Interviewer: How does the starting minibinder sit on its target, a carbonic anhydrase from Anaeroplasma?

The target sequence is: MNKRIINKDLALSWLIEGNNDYMDAKQNHHGDISKEIRSHTHHHGQNPFAIIVSCSDSRVIPENIFMKGIGDLFVIRVAGNVLDDYGLASIEYALDHLDCKLIMVLGHTKCGAIGASLEGTHPSYIGLLTNHIKESIGNTMNPTLACKKNVLFEMNRIKKEVINNKEEFNDVLIVGGIYHTSTGKVQIL

The starting binder is: MNFYKVDLRDFPRFSPGERREFAKRYFPELAGLSDEELASLTEEELERYSLRFAARVIREALQ

In silico complex, binder last:
């Protein structure tokens, strides 16, 4: 197997081009989910070119949005596209063991977790999630601005807590994106 | 041809038609090259064109 390190700018262009294809996609247009790629990755392991931190929202499916298939993306998927210690550990793993050079934090319009965080306090584990988001958005009450602030907050956390800890990660690119559920477009921040 | 991901190491293994289609989609500045000229592109040359294309794509997305 030839594992290849993908340049960060090439990786980003592949995400952008995939999303462009997605917006114009016809029925049954998708990334490679063939039996052949499934078998290949089984025998040789994964070689993703990008790490995606996205929401668990059922309308937000990174592989679909970017027209990517089996083995292409390393996905961390939690309501509100937030990161806890396991999320940060997953990012570090992909950087260190899989040689990914691109990280995208992908928020989206009409995010229920953002909305819940703006509405008030919540008990139990939902409160854990919404309190984290409240820290990221501060005094913002506009949902669109809150979504963006939350993405930027997690990007900064990745930079400070993972990237800055190792010199070998100096060439890693962190980008933000907002998926618009209405049009299918990922807006690059 | 499936254009969702391209390993530049596969370019020499493409048929002439596949190389033409790939160049047309991703490297419009190569549209004037003959099939023989496309087949002779080195991996270094292909990488350079790919990075220029990526820069263009990213610039447009940020506008």
């Amino acid at each position: 197997m030839n594992k290849r390190i993908i340049n960060k700018d090439l990786a980003l262009s592949w995400l952008i081009e995939g999303n462009n294809d997605y917006m114009d996609a016809k029925q049954n247009h998708h990334g490679d989910i063939s039996k052949e790629i499934r078998s290949h990755t089984h025998h040789h392991g994964q070689n993703p070119f990008a790490i995606i931190v996205s929401c668990s929202d059922s309308r937000v499916i990174p592989e679909n949005i970017f027209m990517k298939g089996i083995g292409d993306l390393f996905v961390i998927r939690v309501a509100g596209n937030v990161l806890d210690d396991y999320g940060l550990a997953s990012i570090e793993y992909a950087l260190d063991h899989l040689d990914c050079k691109l990280i995208m934090v992908l928020g989206h319009t009409k995010c229920g977790a953002i909305g819940a965080s703006l509405e008030g306090t919540h008990p139990s584990y939902i409160g854990l999630l919404t309190n984290h988001i409240k820290e990221s958005i501060g005094n913002t009450m506009n949902p669109t601005l809150a979504c963006k602030k939350n993405v930027l907050f997690e990007m900064n956390r990745i930079k400070k807590e993972v990237i800055n800890n190792k010199e070998e990660f100096n060439d890693v690119l962190i980008v933000g994106g907002i998926y618009h559920t209405s049009t299918g477009k990922v807006q690059i921040l | 041809m499936n254009f969702y991901k391209v390993d530049l190491r596969d370019f020499p293994r493409f048929s002439p038609g596949e190389r033409r289609e790939f160049a047309k989609r991703y490297f419009p500045e190569l549209a004037g090259l003959s099939d023989e000229e496309l087949a002779s592109l080195t991996e270094e040359e292909l990488e350079r064109y790919s990075l220029r294309f990526a820069a263009r794509v990213i610039r447009e997305a940020l506008q």

Designer: Its fourth helix lies along a target helix, with binder F53, A54, V57, I58 and A61 against target D9, L12, S13, I16 and E17. In a loop, binder K5 rests against target W14 and F49 and forms a salt bridge with target D72. All structures and binding outcomes here are computed, not measured.

Interviewer: What would you expect from the binder substitution A54->R?

Designer: Much weaker predicted binding. Alanine sits against target D9, and with arginine no reliable pose emerges. The long side chain probably lacks room, despite the acidic neighbour.

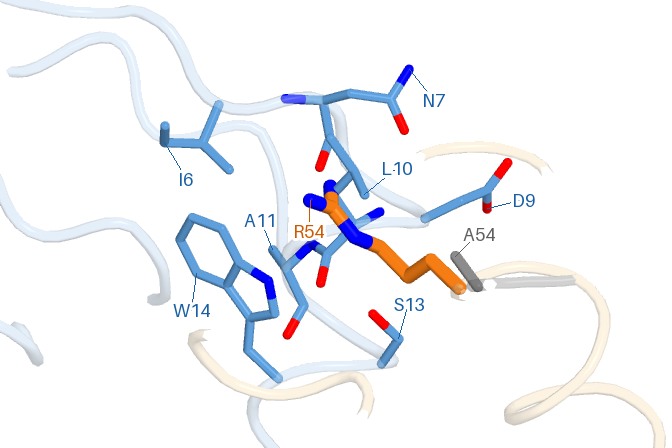
A54->R laid onto the earlier pose near target D9, L10 and S13, with the old side chain gray, the new one orange and target residues blue. Throughout, dashed lines are the polar contacts of just the one model drawn; only those that persist from model to model count as bonds in the text.

Interviewer: Which direction does binding move with S50->D?

Designer: Sharply downward, in the prediction. This fourth-helix serine only grazes target L10, and the mutant has no dependable placement. A negative charge may be unwelcome beside that leucine.

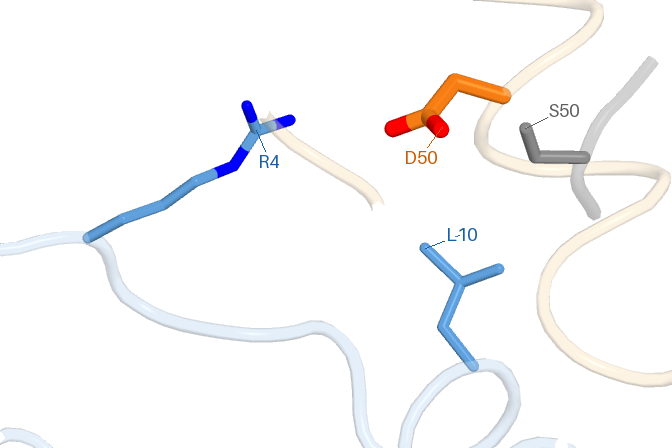
S50->D laid onto the earlier pose, near target R4 and L10.

Interviewer: Pick the word for F53->Y: stronger or weaker?

Designer: Stronger, as modelled, so this becomes the running best. Phenylalanine leans on target E17, while tyrosine hydrogen-bonds to it. The added hydroxyl plausibly gives the glutamate a polar partner without sacrificing the ring.

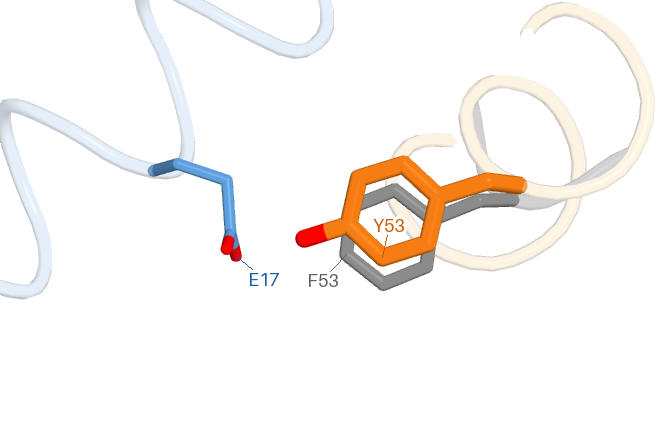
F53->Y beside target E17.

Interviewer: What would you expect from L8->P?

Designer: Far weaker predicted binding. Leucine has no lasting target contact, yet the mutant finds no convincing pose. Proline lacks a backbone NH and may distort the binder's first helix.

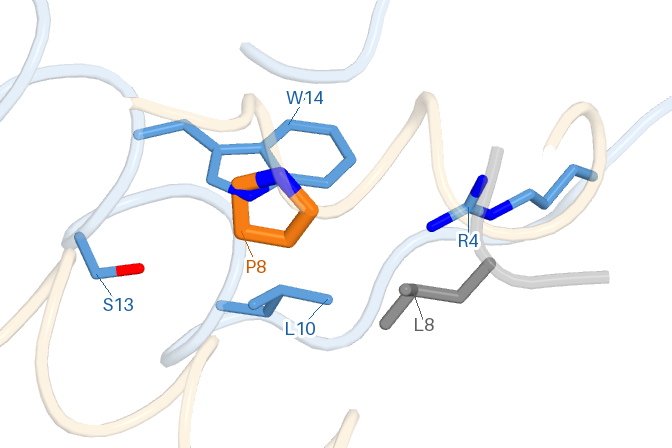
L8->P laid onto the earlier pose, near target R4, L10, S13 and W14.

Interviewer: Which way does binding go with F14->M?

Designer: Upward, by the prediction, and it joins F53->Y in the running best. Neither side chain at this loop position keeps contact with the target, so the contacts don't explain the gain.

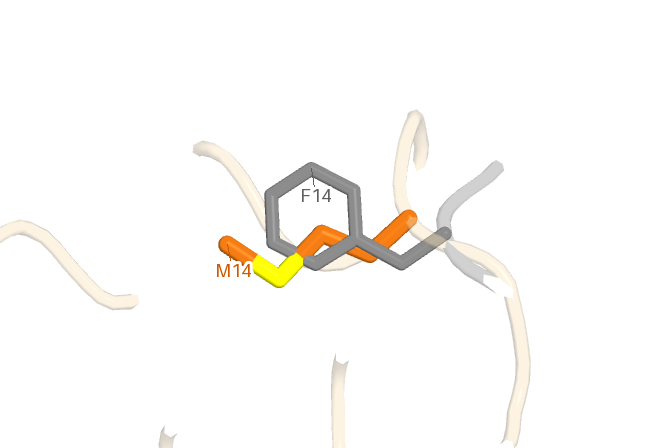
F14->M, with no target residue close enough to draw.

Interviewer: Is the R48->V mutant stronger or weaker?

Designer: Much weaker, as computed, with no trustworthy pose. Arginine has no regular target partner here. Valine suits helices poorly, so it might unsettle the fourth helix.

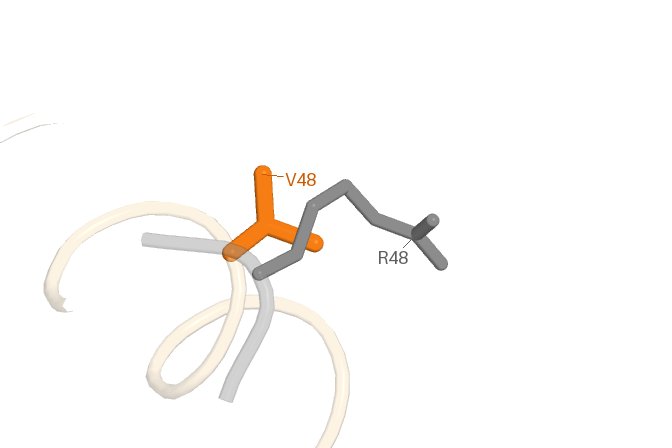
R48->V, with no target residue close enough to draw.

Interviewer: What should we expect from R9->S?

Designer: Expect far weaker binding. This first-helix arginine lies against target R4 despite their like charges, and serine loses that contact. The binder shifts: its D7 meets target R4 and its R25 pairs with target D21, but its K5 leaves target F49 and its V6 loses a backbone hydrogen bond to target W14. Those losses may outweigh any relief from repulsion.

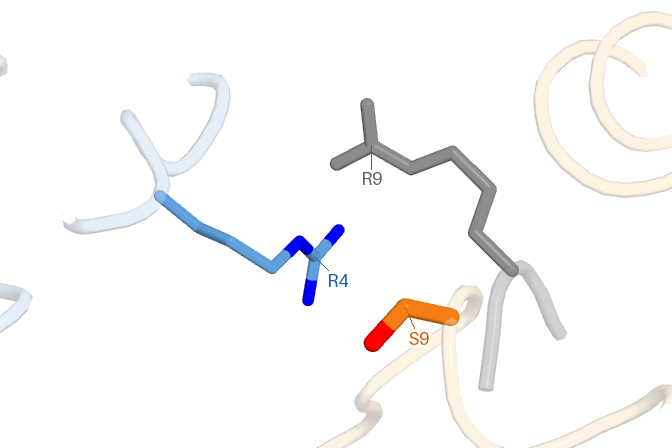
R9->S near target R4, with the old binder laid onto the new pose.

Interviewer: Where does L8->P move binding now that the binder carries M14?

Designer: Downward, in the prediction. This time there is a pose, with proline touching target L10 where leucine had no stable contact. Backbone strain may cost more than that contact returns.

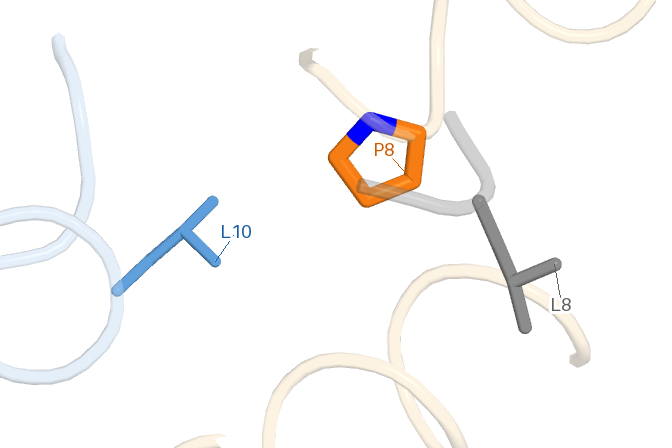
L8->P beside target L10.

Interviewer: Stronger or weaker with S50->M?

Designer: Far weaker, as modelled. Methionine, like serine, only brushes target L10, but the binder moves. Its L8 and R9 reach target E17 and M67, while its K5 loses target W14, F49 and D72, and its D7 nears the like-charged target D21. That looks like a poor exchange.

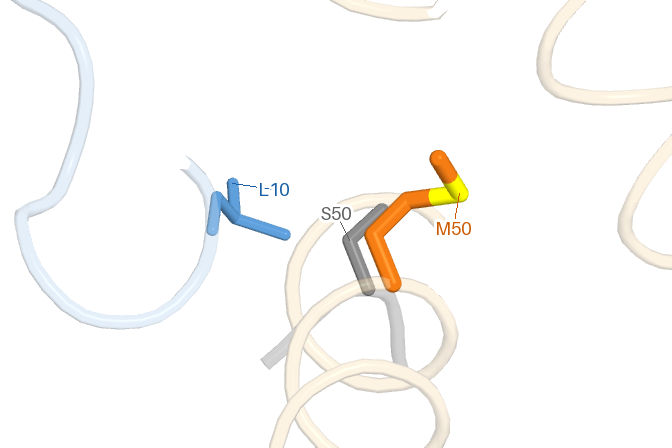
S50->M beside target L10.

Interviewer: What would you expect of L51->Y?

Designer: Much weaker predicted binding. Both side chains reach target N7 from the fourth helix, but the bulkier ring seems to displace the binder. Its V6 loses the backbone hydrogen bond to target W14, and its R9 leaves target R4.

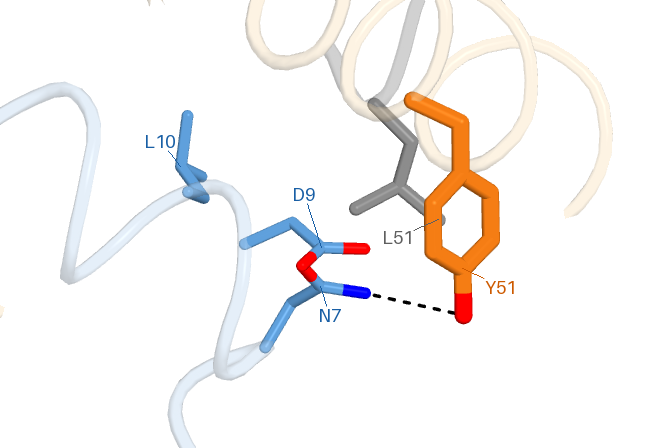
L51->Y near target N7, D9 and L10.

Interviewer: Which direction does binding take with A61->L?

Designer: Steeply downward, as computed. Alanine, late in the fourth helix, nestles against target I16, whereas leucine yields no reliable pose. The fit is probably too close for a larger group.

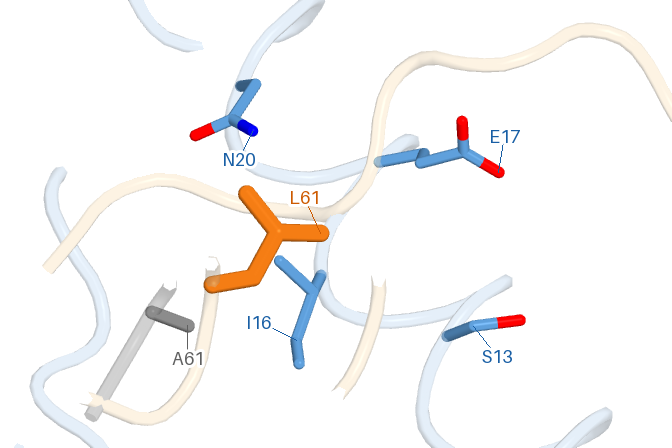
A61->L laid onto the earlier pose, near target S13, I16, E17 and N20.

Interviewer: Which word fits S50->R, stronger or weaker?

Designer: Weaker, in the prediction. Arginine meets target L10 more fully than serine does, and in a shifted pose binder Y4 gains target W14 and a hydrogen bond to target D72. However, binder K5 leaves target W14 and F49, and binder V6 loses its backbone hydrogen bond. The extra reach apparently doesn't repay those losses.

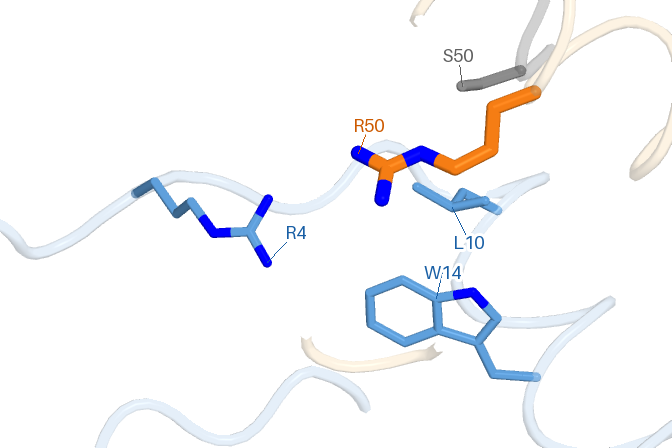
S50->R near target R4, L10 and W14.

Interviewer: What do you expect with V6->Y?

Designer: Weaker predicted binding. In this loop, valine's backbone hydrogen-bonds to target W14. Tyrosine instead lies against target L10 and W14, which seems not to make up for that bond.

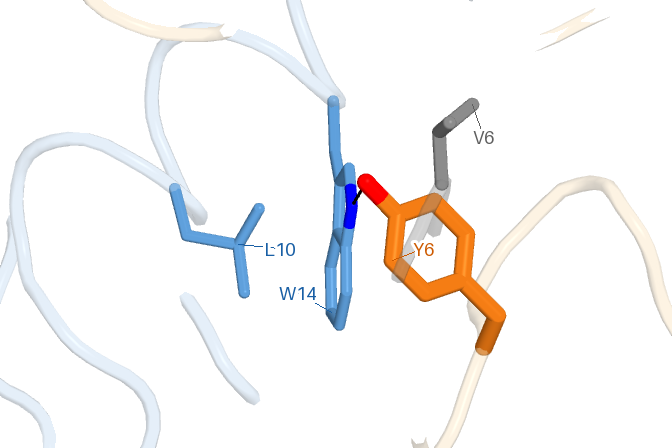
V6->Y near target L10 and W14, with the old binder laid onto the new pose.

Interviewer: Which way does V57->H move binding?

Designer: Far downward, as modelled. Valine fits among target S13, I16 and E17, and histidine leaves no credible pose. A larger, more polar ring probably cannot occupy that niche.

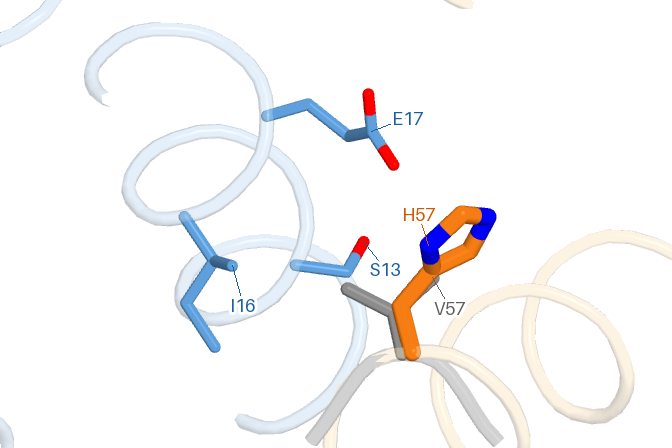
V57->H among target S13, I16 and E17.

Interviewer: Is A54->G stronger or weaker?

Designer: Much weaker, by the prediction. In the running best, alanine rests on target L10, while the glycine mutant cannot be placed reliably. Losing the methyl group likely removes that contact and loosens the helix.

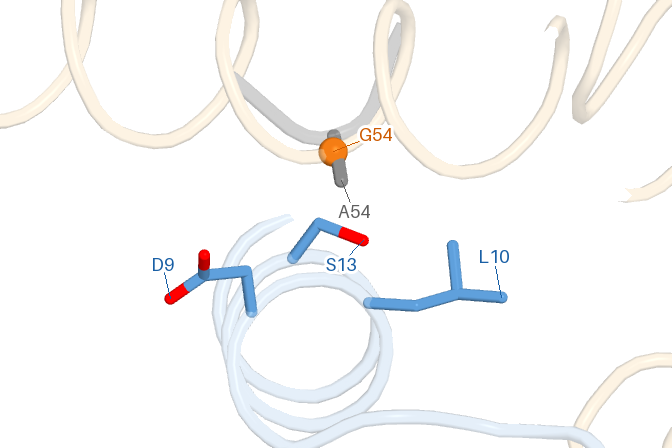
A54->G near target D9, L10 and S13.

Interviewer: And what would you expect from A54->V?

Designer: Expect far weaker binding. Valine touches target D9 and S13 as well as L10, but binder L51 loses target N7. The branched side chain may wedge the surfaces apart. Together with arginine and glycine, this suggests a space sized for alanine.

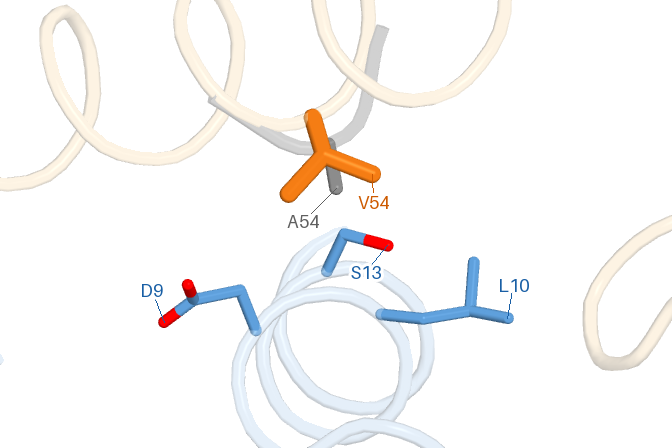
A54->V near target D9, L10 and S13.

Interviewer: Where does binding go with K5->T?

Designer: Sharply downward, as computed. Lysine lies along target W14, F49 and K68 and forms a salt bridge with target D72. Threonine keeps only target W14, presumably because it lacks both the reach and the charge.

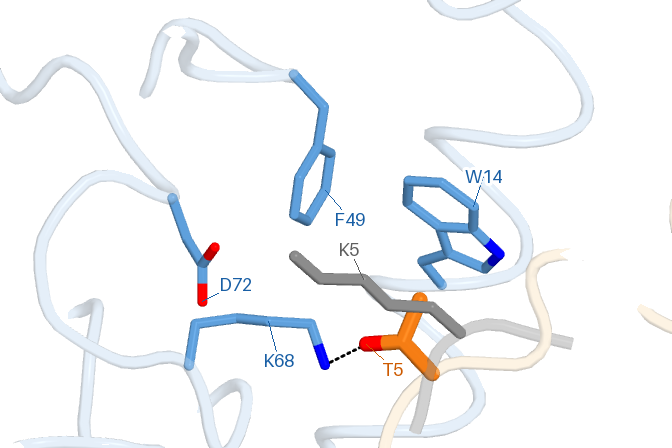
K5->T near target W14, F49, K68 and D72.

Interviewer: Stronger or weaker for Y49->H?

Designer: Stronger, in the prediction, and it becomes the running best. Neither residue at this fourth-helix position steadily touches the target, but the pose changes. Binder F3 gains target L10 and W14, and binder Y4 makes a backbone hydrogen bond to target R4, while binder K5 gives up target W14, F49 and D72. The new arrangement may account for the gain, though the contacts don't show why histidine brings it about.

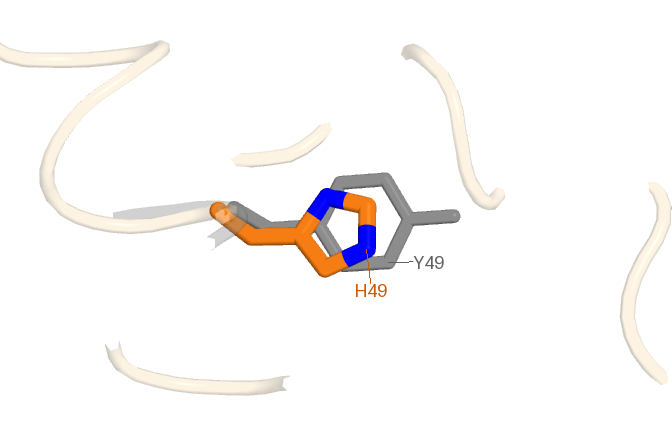
Y49->H, with no target residue close enough to draw.

Interviewer: Which design is best overall?

Designer: The one carrying F53->Y, F14->M and Y49->H, which is predicted to bind far better than the start and has a confidently modelled interface.

Its sequence is: MNFYKVDLRDFPRMSPGERREFAKRYFPELAGLSDEELASLTEEELERHSLRYAARVIREALQ

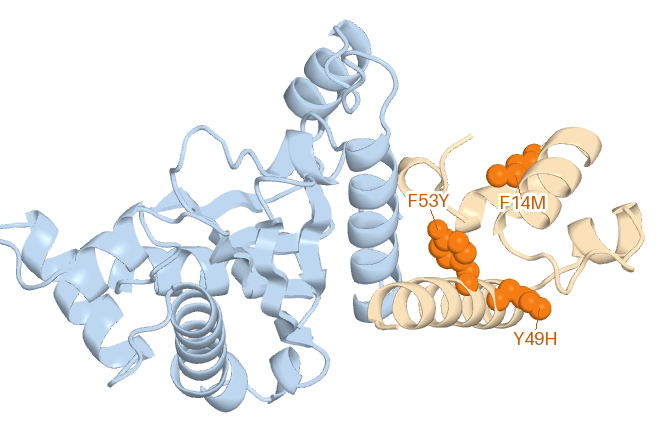
The whole final complex, with the target pale blue, the binder pale orange and the side chains that differ from the start as orange spheres.

Interviewer: So what does this target want from a binder?

Designer: The predictions favor a closely fitted helix. That means alanine at binder position 54 against target D9 and L10, a compact valine at 57 among target S13, I16 and E17, and alanine at 61 against target I16. Tyrosine is favored at 53, where it ends up against target L10 and E17, though without the earlier hydrogen bond. Binder L51 meets target N7, and the small S50, beside target L10, fares better than aspartate, methionine or arginine. Binder I58 and L62 add hydrophobic contact with target L12 and I188, but no mutant tests them.

They also favor an N-terminal loop that engages target W14 and D72. The long, positive K5 does that in the earlier binders. In the best one, the aromatic F3 and Y4 take over, K5 pairs with target D32, and Y4 and V6 make backbone hydrogen bonds to target R4.

They argue against extra bulk at binder positions 6, 51, 54, 57 and 61, glycine at 54, and shortening K5 or R9. Residues that suit helices poorly, such as proline at 8 or valine at 48, are also disfavored, even where the original side chain has no lasting contact with the target.